# Reshaping an antibody interface against an AlpA family regulator

The surface that this antibody Fv covered in the models ran across loops and helices of its target, an AlpA family transcriptional regulator from Betaproteobacteria. It took in an N-terminal loop, a central loop with the end of the preceding helix, and a helical stretch near the C-terminus.

Target sequence: MSKGIFIPATLPLTGKSRWSTIQKYSPVSRETFRKLSLKGRAPRPERMGIRCTYYDNQELHRWLKDPANYQSN

Starting antibody: VH: QVQLVQSGAEVKKPGASVKVSCKASGYTFTDNAINWVRQATGQGLEWMGGMKPNSGNTGYAQKFQGRVTMTTNTAISTAYMELSSLRSEDTAVYYCVRMGYILDGGKLLYRADPWGQGTLVTVSS VL: QSVLTQPPSASGTPGQRVTISCSGSSSIIGSISVSWYQQLPGTAPKLLIYSNNKRPSGVPDRFSGSKSGTSASLAIGGLQSEDEADYYCAARDYIFNLLLVFGGGTRLTVL

Computed backbone of the complex, before any changes:
């Protein structure tokens, strides 16, 4: 019944997330994630308003599943 | 060079607790998760749990939920695994291992190395 | 949960090529990278292969890995007596990033 782990709630499957949520699942630092994202090797940022940066949860799941072969778009 | 050095062997009685330490060097400690894996004599490798030092995020195998606690002291780059309510079947070698990554040609590749040297915990009456 | 399955034993003679299989569900093997570990008697496991087919520095090229479908393989060419060890496959669950799933291990004997 209860699963073999309790890791905090999984990354949501839909919608968008900020780094504060992504950090719980990311194998890399925020700076490394930003560098990968700029190169198309991690999900692209999306701006919501002036200073809010979000990332699409479906793209985050694609990336986490296979970071080595991820390409944006 | 990246290195994980564990505390020495322990002998415990049933019902006691043990706390194994794992001191990391050669990399930025908060960059990578530390996993704990144990191996009873003549048996395979059994994942116990992991901890991300930068966020404090932990995950434990269900078998150990309620008996295991994984912590860190980032000031001294040291991870700890504490197992309580020890039983004879907890006799095993306990390993820490770094879940690391490398960038190779712009690809992020995961690897679990290095491993600590192991800590034998013997639980006997 | 998915289980990674390895043969409990394998054997070969010096100079032979030996393969060790690792199979699991498509949700484990088919989704992300497989790694392989060598454990010599009385020692900690050592990483041999990561990301299905990559060797860390210092691992001889006679060790190779591959993955196809729900199966992965470790191949050891030019078998040597020092290759006698236990070999484990492992896979990472991407959702939790903290979980390492191990196979049951294969004891390789060099005859």
């Amino acid at each position: 019944m209860s699963k073999g782990i309790f890791i905090p709630a999984t990354l949501p499957l839909t919608g968008k997330s900020r780094w504060s949520t992504i950090q719980k699942y990311s194998p890399v630092s925020r700076e490394t994630f930003r560098k990968l994202s700029l190169k198309g090797r991690a999900p692209r940022p999306e701006r919501m308003g002036i200073r809010c940066t979000y990332y699409d949860n479906q793209e985050l799941h694609r990336w986490l599943k296979d970071p080595a072969n991820y390409q944006s778009n | 060079q990246v290195q994980l050095v564990q505390s020495g062997a322990e002998v415990k009685k049933p019902g006691a607790s043990v706390k194994v330490s794992c001191k990391a060097s050669g990399y930025t400690f908060t960059d990578n998760a530390i996993n704990w894996v144990r191996q009873a004599t003549g048996q395979g490798l059994e994942w116990m749990g992991g901890m991300k030092p930068n966020s404090g995020n932990t995950g434990y195998a269900q078998k150990f939920q309620g008996r295991v606690t994984m912590t860190t002291n980032t000031a001294i780059s040291t991870a700890y695994m504490e197992l309580s309510s020890l039983r004879s079947e907890d006799t095993a070698v306990y390993y820490c291992v770094r879940m690391g990554y490398i960038l190779d040609g712009g690809k992020l590749l995961y690897r679990a190395d290095p491993w600590g040297q192991g800590t034998l915990v013997t639980v006997s009456s | 949960q998915s289980v990674l399955t390895q043969p409990p034993s394998a054997s070969g003679t010096p100079g032979q090529r030996v393969t060790i299989s690792c199979s699991g569900s498509s949700s484990i093997i088919g989704s992300i990278s497989v790694s392989w570990y060598q454990q010599l008697p009385g020692t900690a496991p050592k990483l041999l292969i990561y990301s299905n087919n990559k060797r860390p520095s210092g691992v001889p090229d006679r060790f190779s890995g591959s993955k196809s479908g729900t199966s992965a393989s470790l191949a050891i060419g030019g078998l040597q007596s020092e290759d006698e060890a236990d070999y484990y496959c492992a896979a990472r669950d991407y959702i939790f990033n903290l979980l390492l799933v191990f196979g049951g291990g294969t004891r390789l004997t060099v005859l």

Nothing was measured in a lab: every structure and every effect described here was computed. Antibody residues are marked HC (heavy chain) or LC (light chain), and numbering is sequential along each chain. Each design was made from the current lead, the best design up to that point, and compared with it.

## 1. LC S31W

The predicted consequence of LC S31W, in CDR-L1, was roughly preserved binding. The serine had rested against target K65, whereas the tryptophan found no lasting partner. The serine's contact therefore seemed to matter little, and the starting antibody remained the current lead.

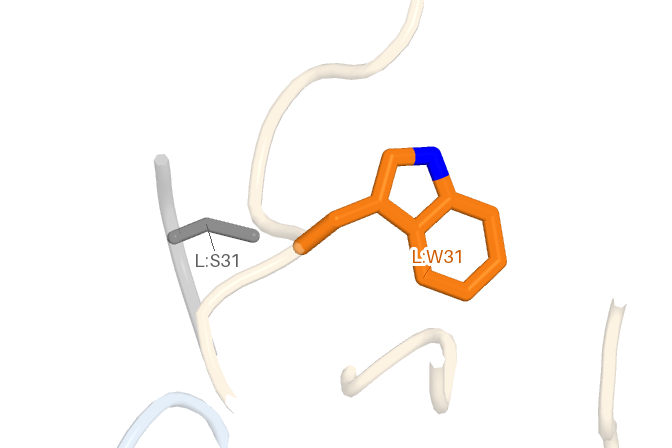
LC S31W, with the old binder laid onto the new pose and no target residue near enough to draw; close-ups show old side chains in gray, new ones in orange and target residues in blue. In every panel, a dashed line is a polar contact in that particular model; the description keeps to bonds found in a majority of the models.

## 2. HC Y110L

Following HC Y110L, in CDR-H3, the complex was predicted to be far more stable. Leucine lay against target P27 and P67, just as tyrosine had. Elsewhere, HC S55 met target Q23, HC N57 settled against target K24, and HC Y101 formed a hydrogen bond to target T32. The smaller hydrophobic side chain may have covered the proline rings while letting neighboring loops seat better. This design became the current lead.

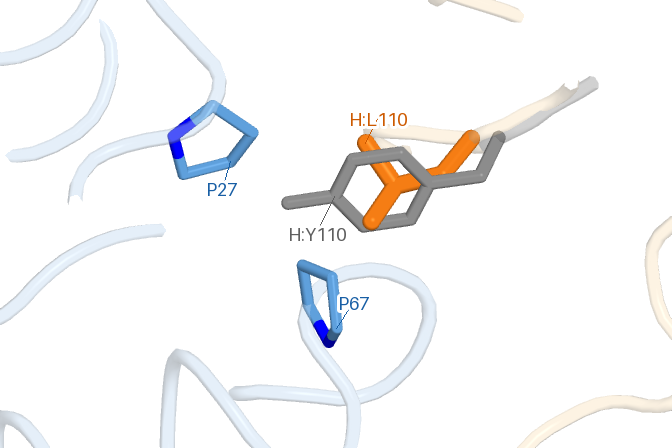
HC Y110L with target P27 and P67.

## 3. LC F96W

With LC F96W, in CDR-L3, the modelled binder held the target far less firmly. Tryptophan kept the phenylalanine's contact with target I7 and also reached P8, but HC K52 lost its packing against target K24. The larger ring may have disturbed the fit elsewhere, so an added contact need not be a gain. The mutation was dropped.

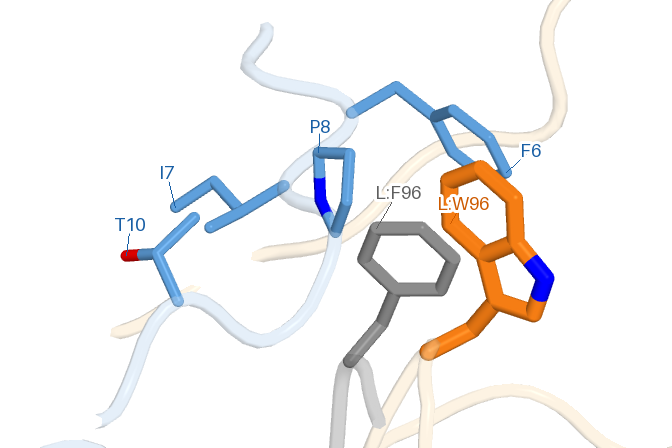
LC F96W with target F6, I7, P8 and T10.

## 4. HC T58W

With HC T58W, in CDR-H2, the predicted hold on the target loosened sharply. Threonine had only grazed target P8. The variant could not be placed reliably on the target, so its contacts offered no explanation, and the current lead stood.

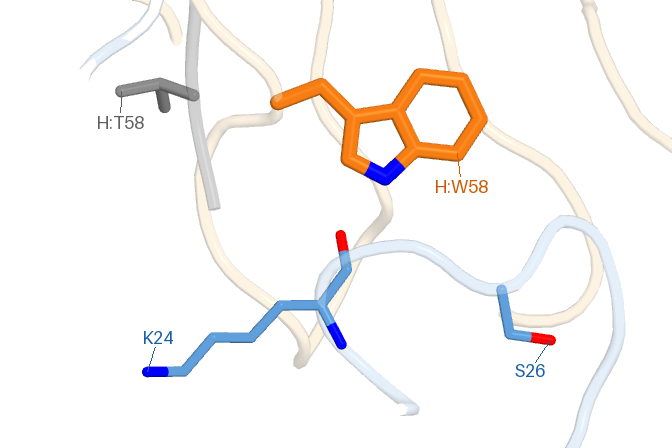
HC T58W laid onto the earlier design's pose, with target K24 and S26.

## 5. LC I95S

The expected effect of LC I95S, in CDR-L3, on affinity was detrimental. Isoleucine had leaned on target T10, while serine made no persistent contact. HC G106 gained a backbone hydrogen bond to target R41, but HC N57 stopped packing against target K24. A short polar side chain probably could not replace the isoleucine's nonpolar surface, and isoleucine was retained.

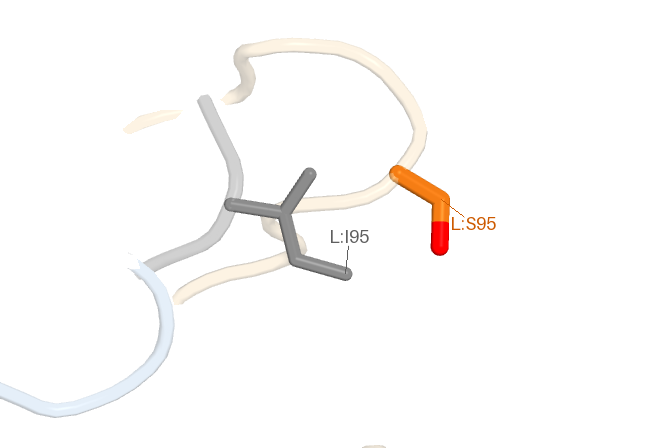
LC I95S, with the old binder laid onto the new pose and no target residue close enough to show.

## 6. HC G59E

HC G59E, in CDR-H2, greatly weakened predicted binding. Glycine had lain just within reach of target F6 and P8, and the variant gave no trustworthy arrangement. Glutamate plausibly brought unwelcome bulk and charge next to those nonpolar rings. It was not kept.

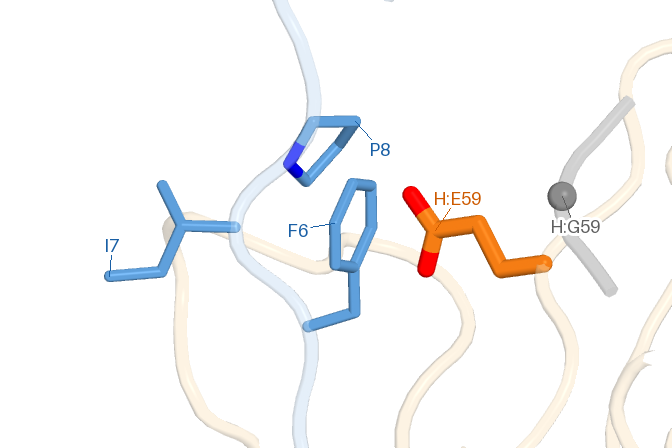
HC G59E with target F6, I7 and P8.

## 7. HC L108N

Following HC L108N, in CDR-H3, the computed complex was much less stable. Leucine had nestled among target V28, L36, W63 and P67, with its backbone hydrogen-bonded to that of target A68. The variant's position was uncertain. Asparagine is similar in size but polar, and probably suited this hydrophobic patch poorly. Leucine stayed.

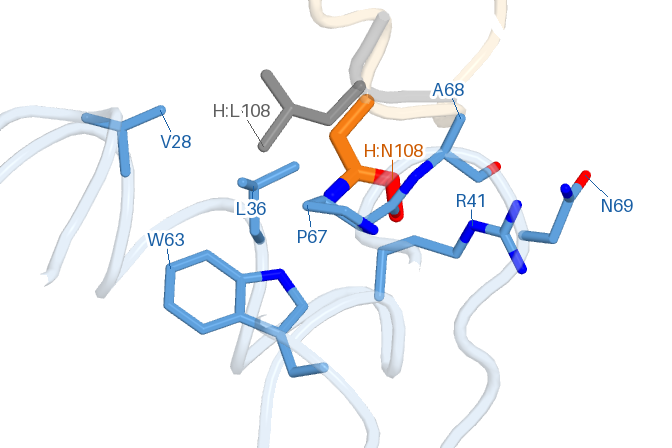
HC L108N with target residues including V28, L36, W63, P67 and A68.

## 8. HC D31W + LC D93I

With HC D31W + LC D93I, in CDR-H1 and CDR-L3, the binder was predicted to hold the target much less firmly. HC D31 had brushed target P27 and S29, and LC D93 had no regular target partner. No dependable pose emerged, so neither mutation could be singled out, and the pair was discarded.

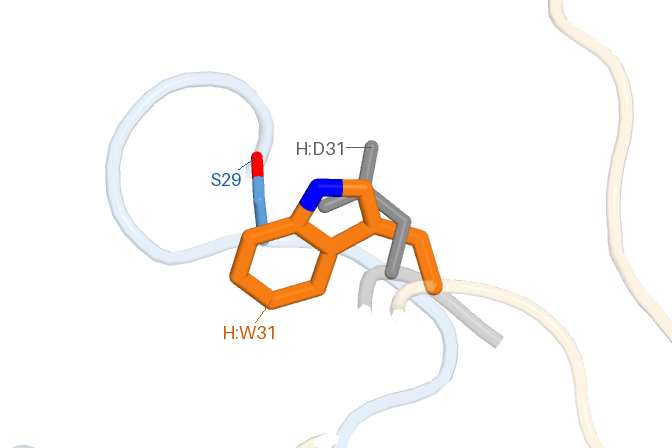
HC D31W with target S29.

## 9. HC L109F + LC D93I

With HC L109F + LC D93I, in CDR-H3 and CDR-L3, the modelled hold tightened. Phenylalanine took over the leucine's contact with target A68, while LC I93, like the aspartate before it, had no stable target contact. HC K107 now lay against target R41, despite their like charges, and HC Y101 lost its packing on target T32. These changes did not clearly explain the gain, and neither mutation was tested alone. Both were carried into the current lead.

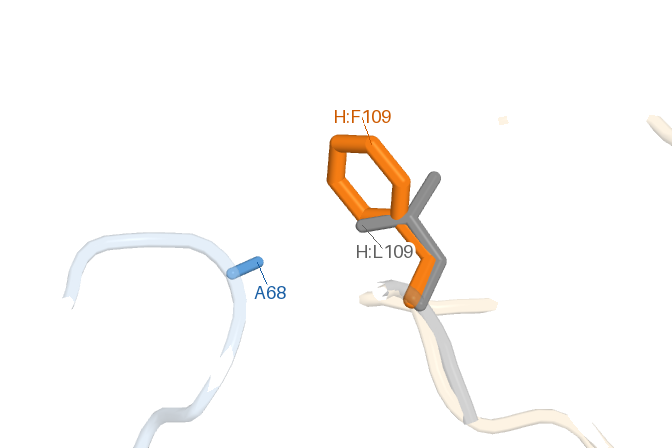
HC L109F with target A68.

## 10. HC G105K + LC Y94T

The effect of HC G105K + LC Y94T, in CDR-H3 and CDR-L3, on predicted affinity was strongly detrimental. The glycine had skimmed target R41, and the tyrosine had spread across target H61, L64 and K65. The variant had no reliable pose. Repulsion between lysine and arginine, loss of the aromatic ring, or both could have been responsible. Neither mutation was kept.

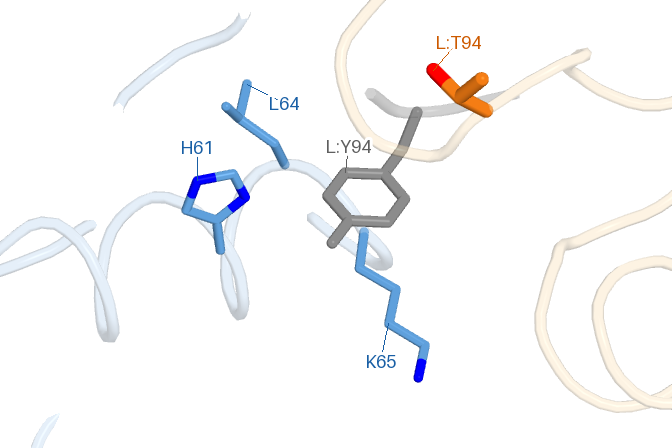
LC Y94T laid onto the earlier design's pose, with target H61, L64 and K65.

## 11. LC Y94D

The computed consequence of LC Y94D was greatly weakened binding. Aspartate kept none of the tyrosine's contacts with target H61, L64 and K65, and the binder shifted. HC Y101 moved from target V28 to P27 and P67, and LC F96 reached target L11. Target K24 lost both its packing with HC K52 and its backbone hydrogen bond with HC N57. This single mutation suggested that the tyrosine ring helped anchor the whole pose. The current lead was unchanged.

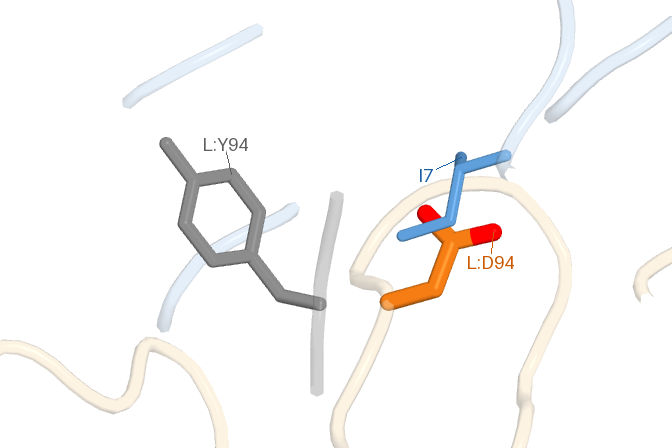
LC Y94D with target I7, the old binder laid onto the new pose.

## 12. HC G106N + HC L110G

Following HC G106N + HC L110G, both in CDR-H3, the modelled complex was far less stable. HC G106 had scarcely reached target L36 and R41, whereas asparagine lay against target K39 and R41 and hydrogen-bonded to K39. Glycine at HC 110, however, gave up target P27 and P67. LC I95 gained target L64, but HC K107 left target A68 and LC R92 lost its hydrogen bond to the target L64 backbone. Uncovering the prolines was a likely, though unisolated, cause. The pair was dropped.

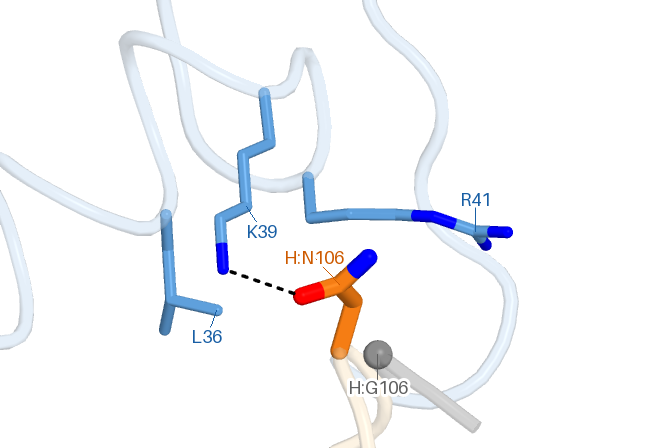
HC G106N with target L36, K39 and R41.

## 13. HC T58W

With HC T58W, the binder was predicted to hold the target more firmly. Threonine had made only glancing contact with target F6 and P8, while tryptophan packed against both, its broad ring a plausible match for theirs. HC N32 and HC K52 gained hydrogen bonds to the backbones of target P27 and Q23, respectively. HC N57 met target Y25, although HC K52 no longer packed against target K24.

This design became the current lead. The same mutation had fared badly in design 4, before HC L109F + LC D93I, so its value apparently depended on the surrounding sequence.

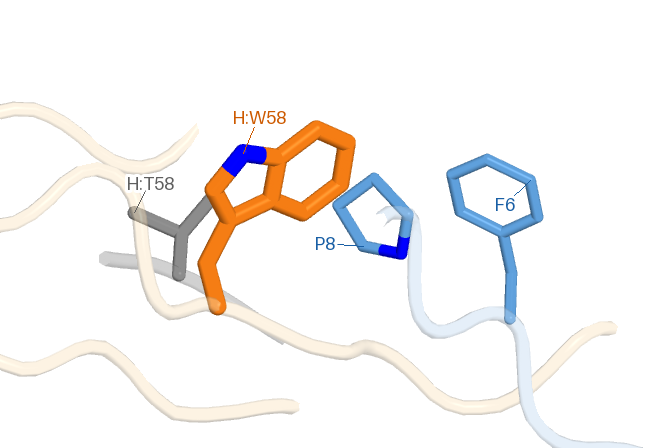
HC T58W with target F6 and P8.

## 14. LC I95S

With LC I95S, the computed hold loosened. Serine touched target L64 instead of T10. HC Y101 gained packing and a hydrogen bond with target T32, but HC W58 came away from target F6 and P8. As in design 5, the isoleucine appeared to support contacts beyond its own, and it stayed.

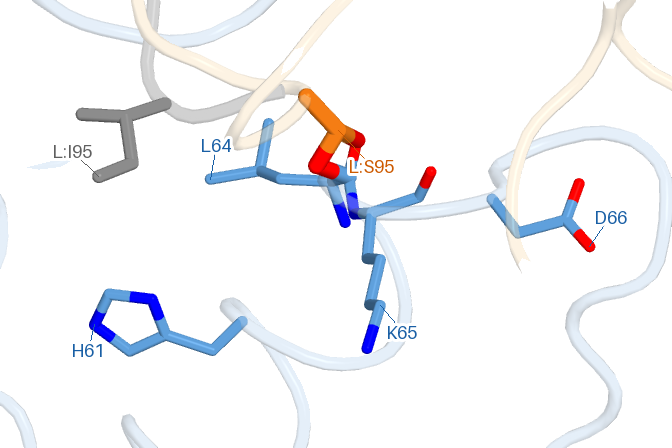
LC I95S with target H61, L64, K65 and D66, the old binder laid onto the new pose.

## 15. HC F109M

The expected effect of HC F109M, in CDR-H3, on affinity was severely detrimental. Phenylalanine had covered target A68, and the methionine variant could not be positioned with confidence. A rigid ring may have braced the loop better than a flexible chain, although leucine had been tolerated in earlier leads. Phenylalanine was retained.

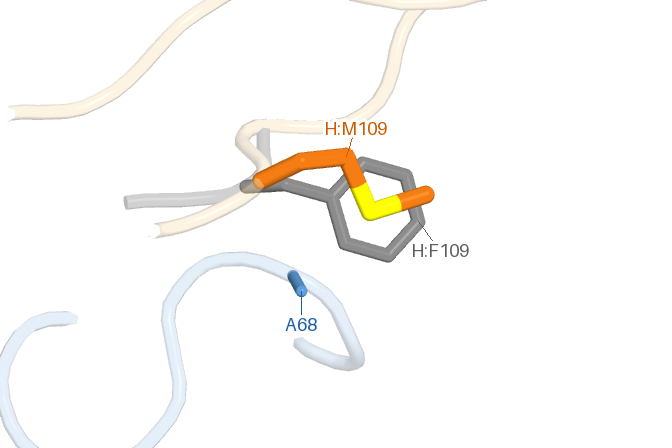
HC F109M with target A68.

## 16. HC D31W + HC L110Y

HC D31W + HC L110Y weakened predicted binding. The aspartate had lightly touched target S26 through S29, and tryptophan packed against target W19, Q23, V28 and S29. The restored tyrosine still met target P27 and P67. HC S55 gained a hydrogen bond to the target K24 backbone, and HC Y101 reached target P27. However, HC N32 lost its bond to target P27, and HC N57 its packing on target K24 and Y25. The result agreed with design 2's preference for leucine without isolating it, and the pair was set aside.

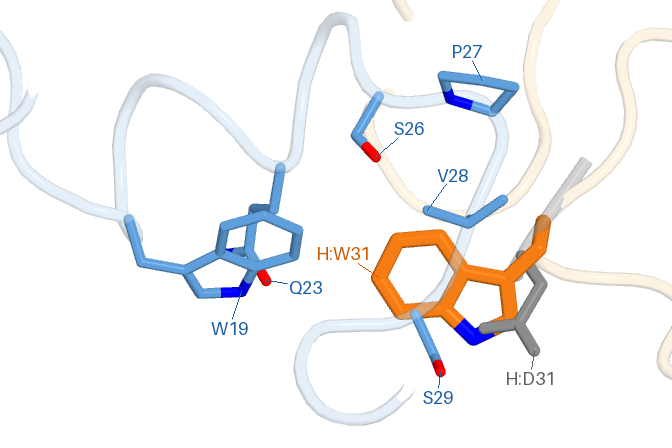
HC D31W with target W19, Q23, S26, P27, V28 and S29.

## 17. HC D31W + LC F96G

Following HC D31W + LC F96G, the predicted complex was much less stable. Tryptophan packed only against target S29, while glycine lost the phenylalanine's contact with target I7 and merely grazed T10. HC N32 lost its hydrogen bond to target P27, and HC N57 lost both its bond and its packing with target K24. Removing the ring from target I7 probably contributed, though the two effects could not be separated. Neither mutation was kept.

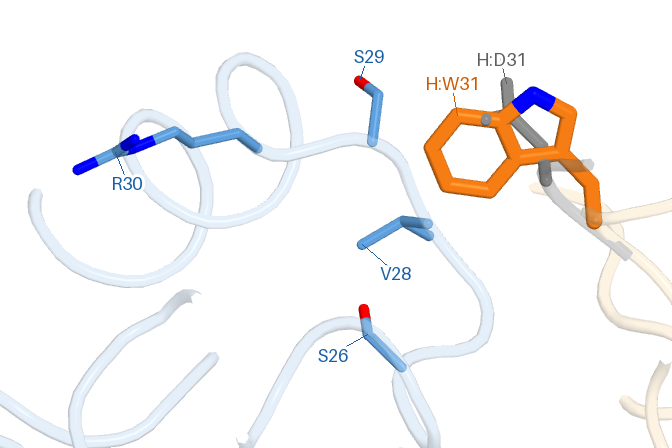
HC D31W with target S26, V28, S29 and R30.

## What this target wants from a binder

Design 13 was the best overall, carrying HC T58W + HC L109F + HC Y110L + LC D93I. Its predicted binding was far better than that of the starting antibody, and its interface was modelled with moderate confidence.

Final antibody: VH: QVQLVQSGAEVKKPGASVKVSCKASGYTFTDNAINWVRQATGQGLEWMGGMKPNSGNWGYAQKFQGRVTMTTNTAISTAYMELSSLRSEDTAVYYCVRMGYILDGGKLFLRADPWGQGTLVTVSS VL: QSVLTQPPSASGTPGQRVTISCSGSSSIIGSISVSWYQQLPGTAPKLLIYSNNKRPSGVPDRFSGSKSGTSASLAIGGLQSEDEADYYCAARIYIFNLLLVFGGGTRLTVL

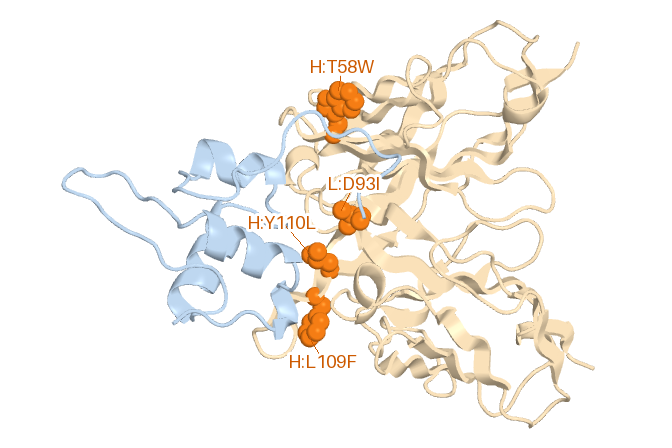
The whole final complex, with the target in pale blue, the binder in pale orange and side chains that differ from the start as orange spheres.

The predictions favored nonpolar side chains of well-matched size. In CDR-H3, these were leucine at HC 108 against target V28, W63 and P67, phenylalanine at HC 109 on target A68, and leucine rather than tyrosine at HC 110 on target P27 and P67. On the target's N-terminal loop, they favored LC I95 on T10, LC F96 on I7 and, only in the later background, HC W58 on F6 and P8. The aromatic LC Y94 was preferred across target H61, L64 and K65. Around this packing, HC N32, K52, N57, Y60 and Q62 and LC R92 and N97 hydrogen-bonded to the target backbone.

The predictions disfavored small polar or charged replacements at HC 108, LC 94 and LC 95, glutamate at HC 59, methionine at HC 109 and a larger ring at LC 96. Designs with glycine at HC 110 or LC 96, or tryptophan at HC 31, also fared poorly, although those mutations were only tried in pairs.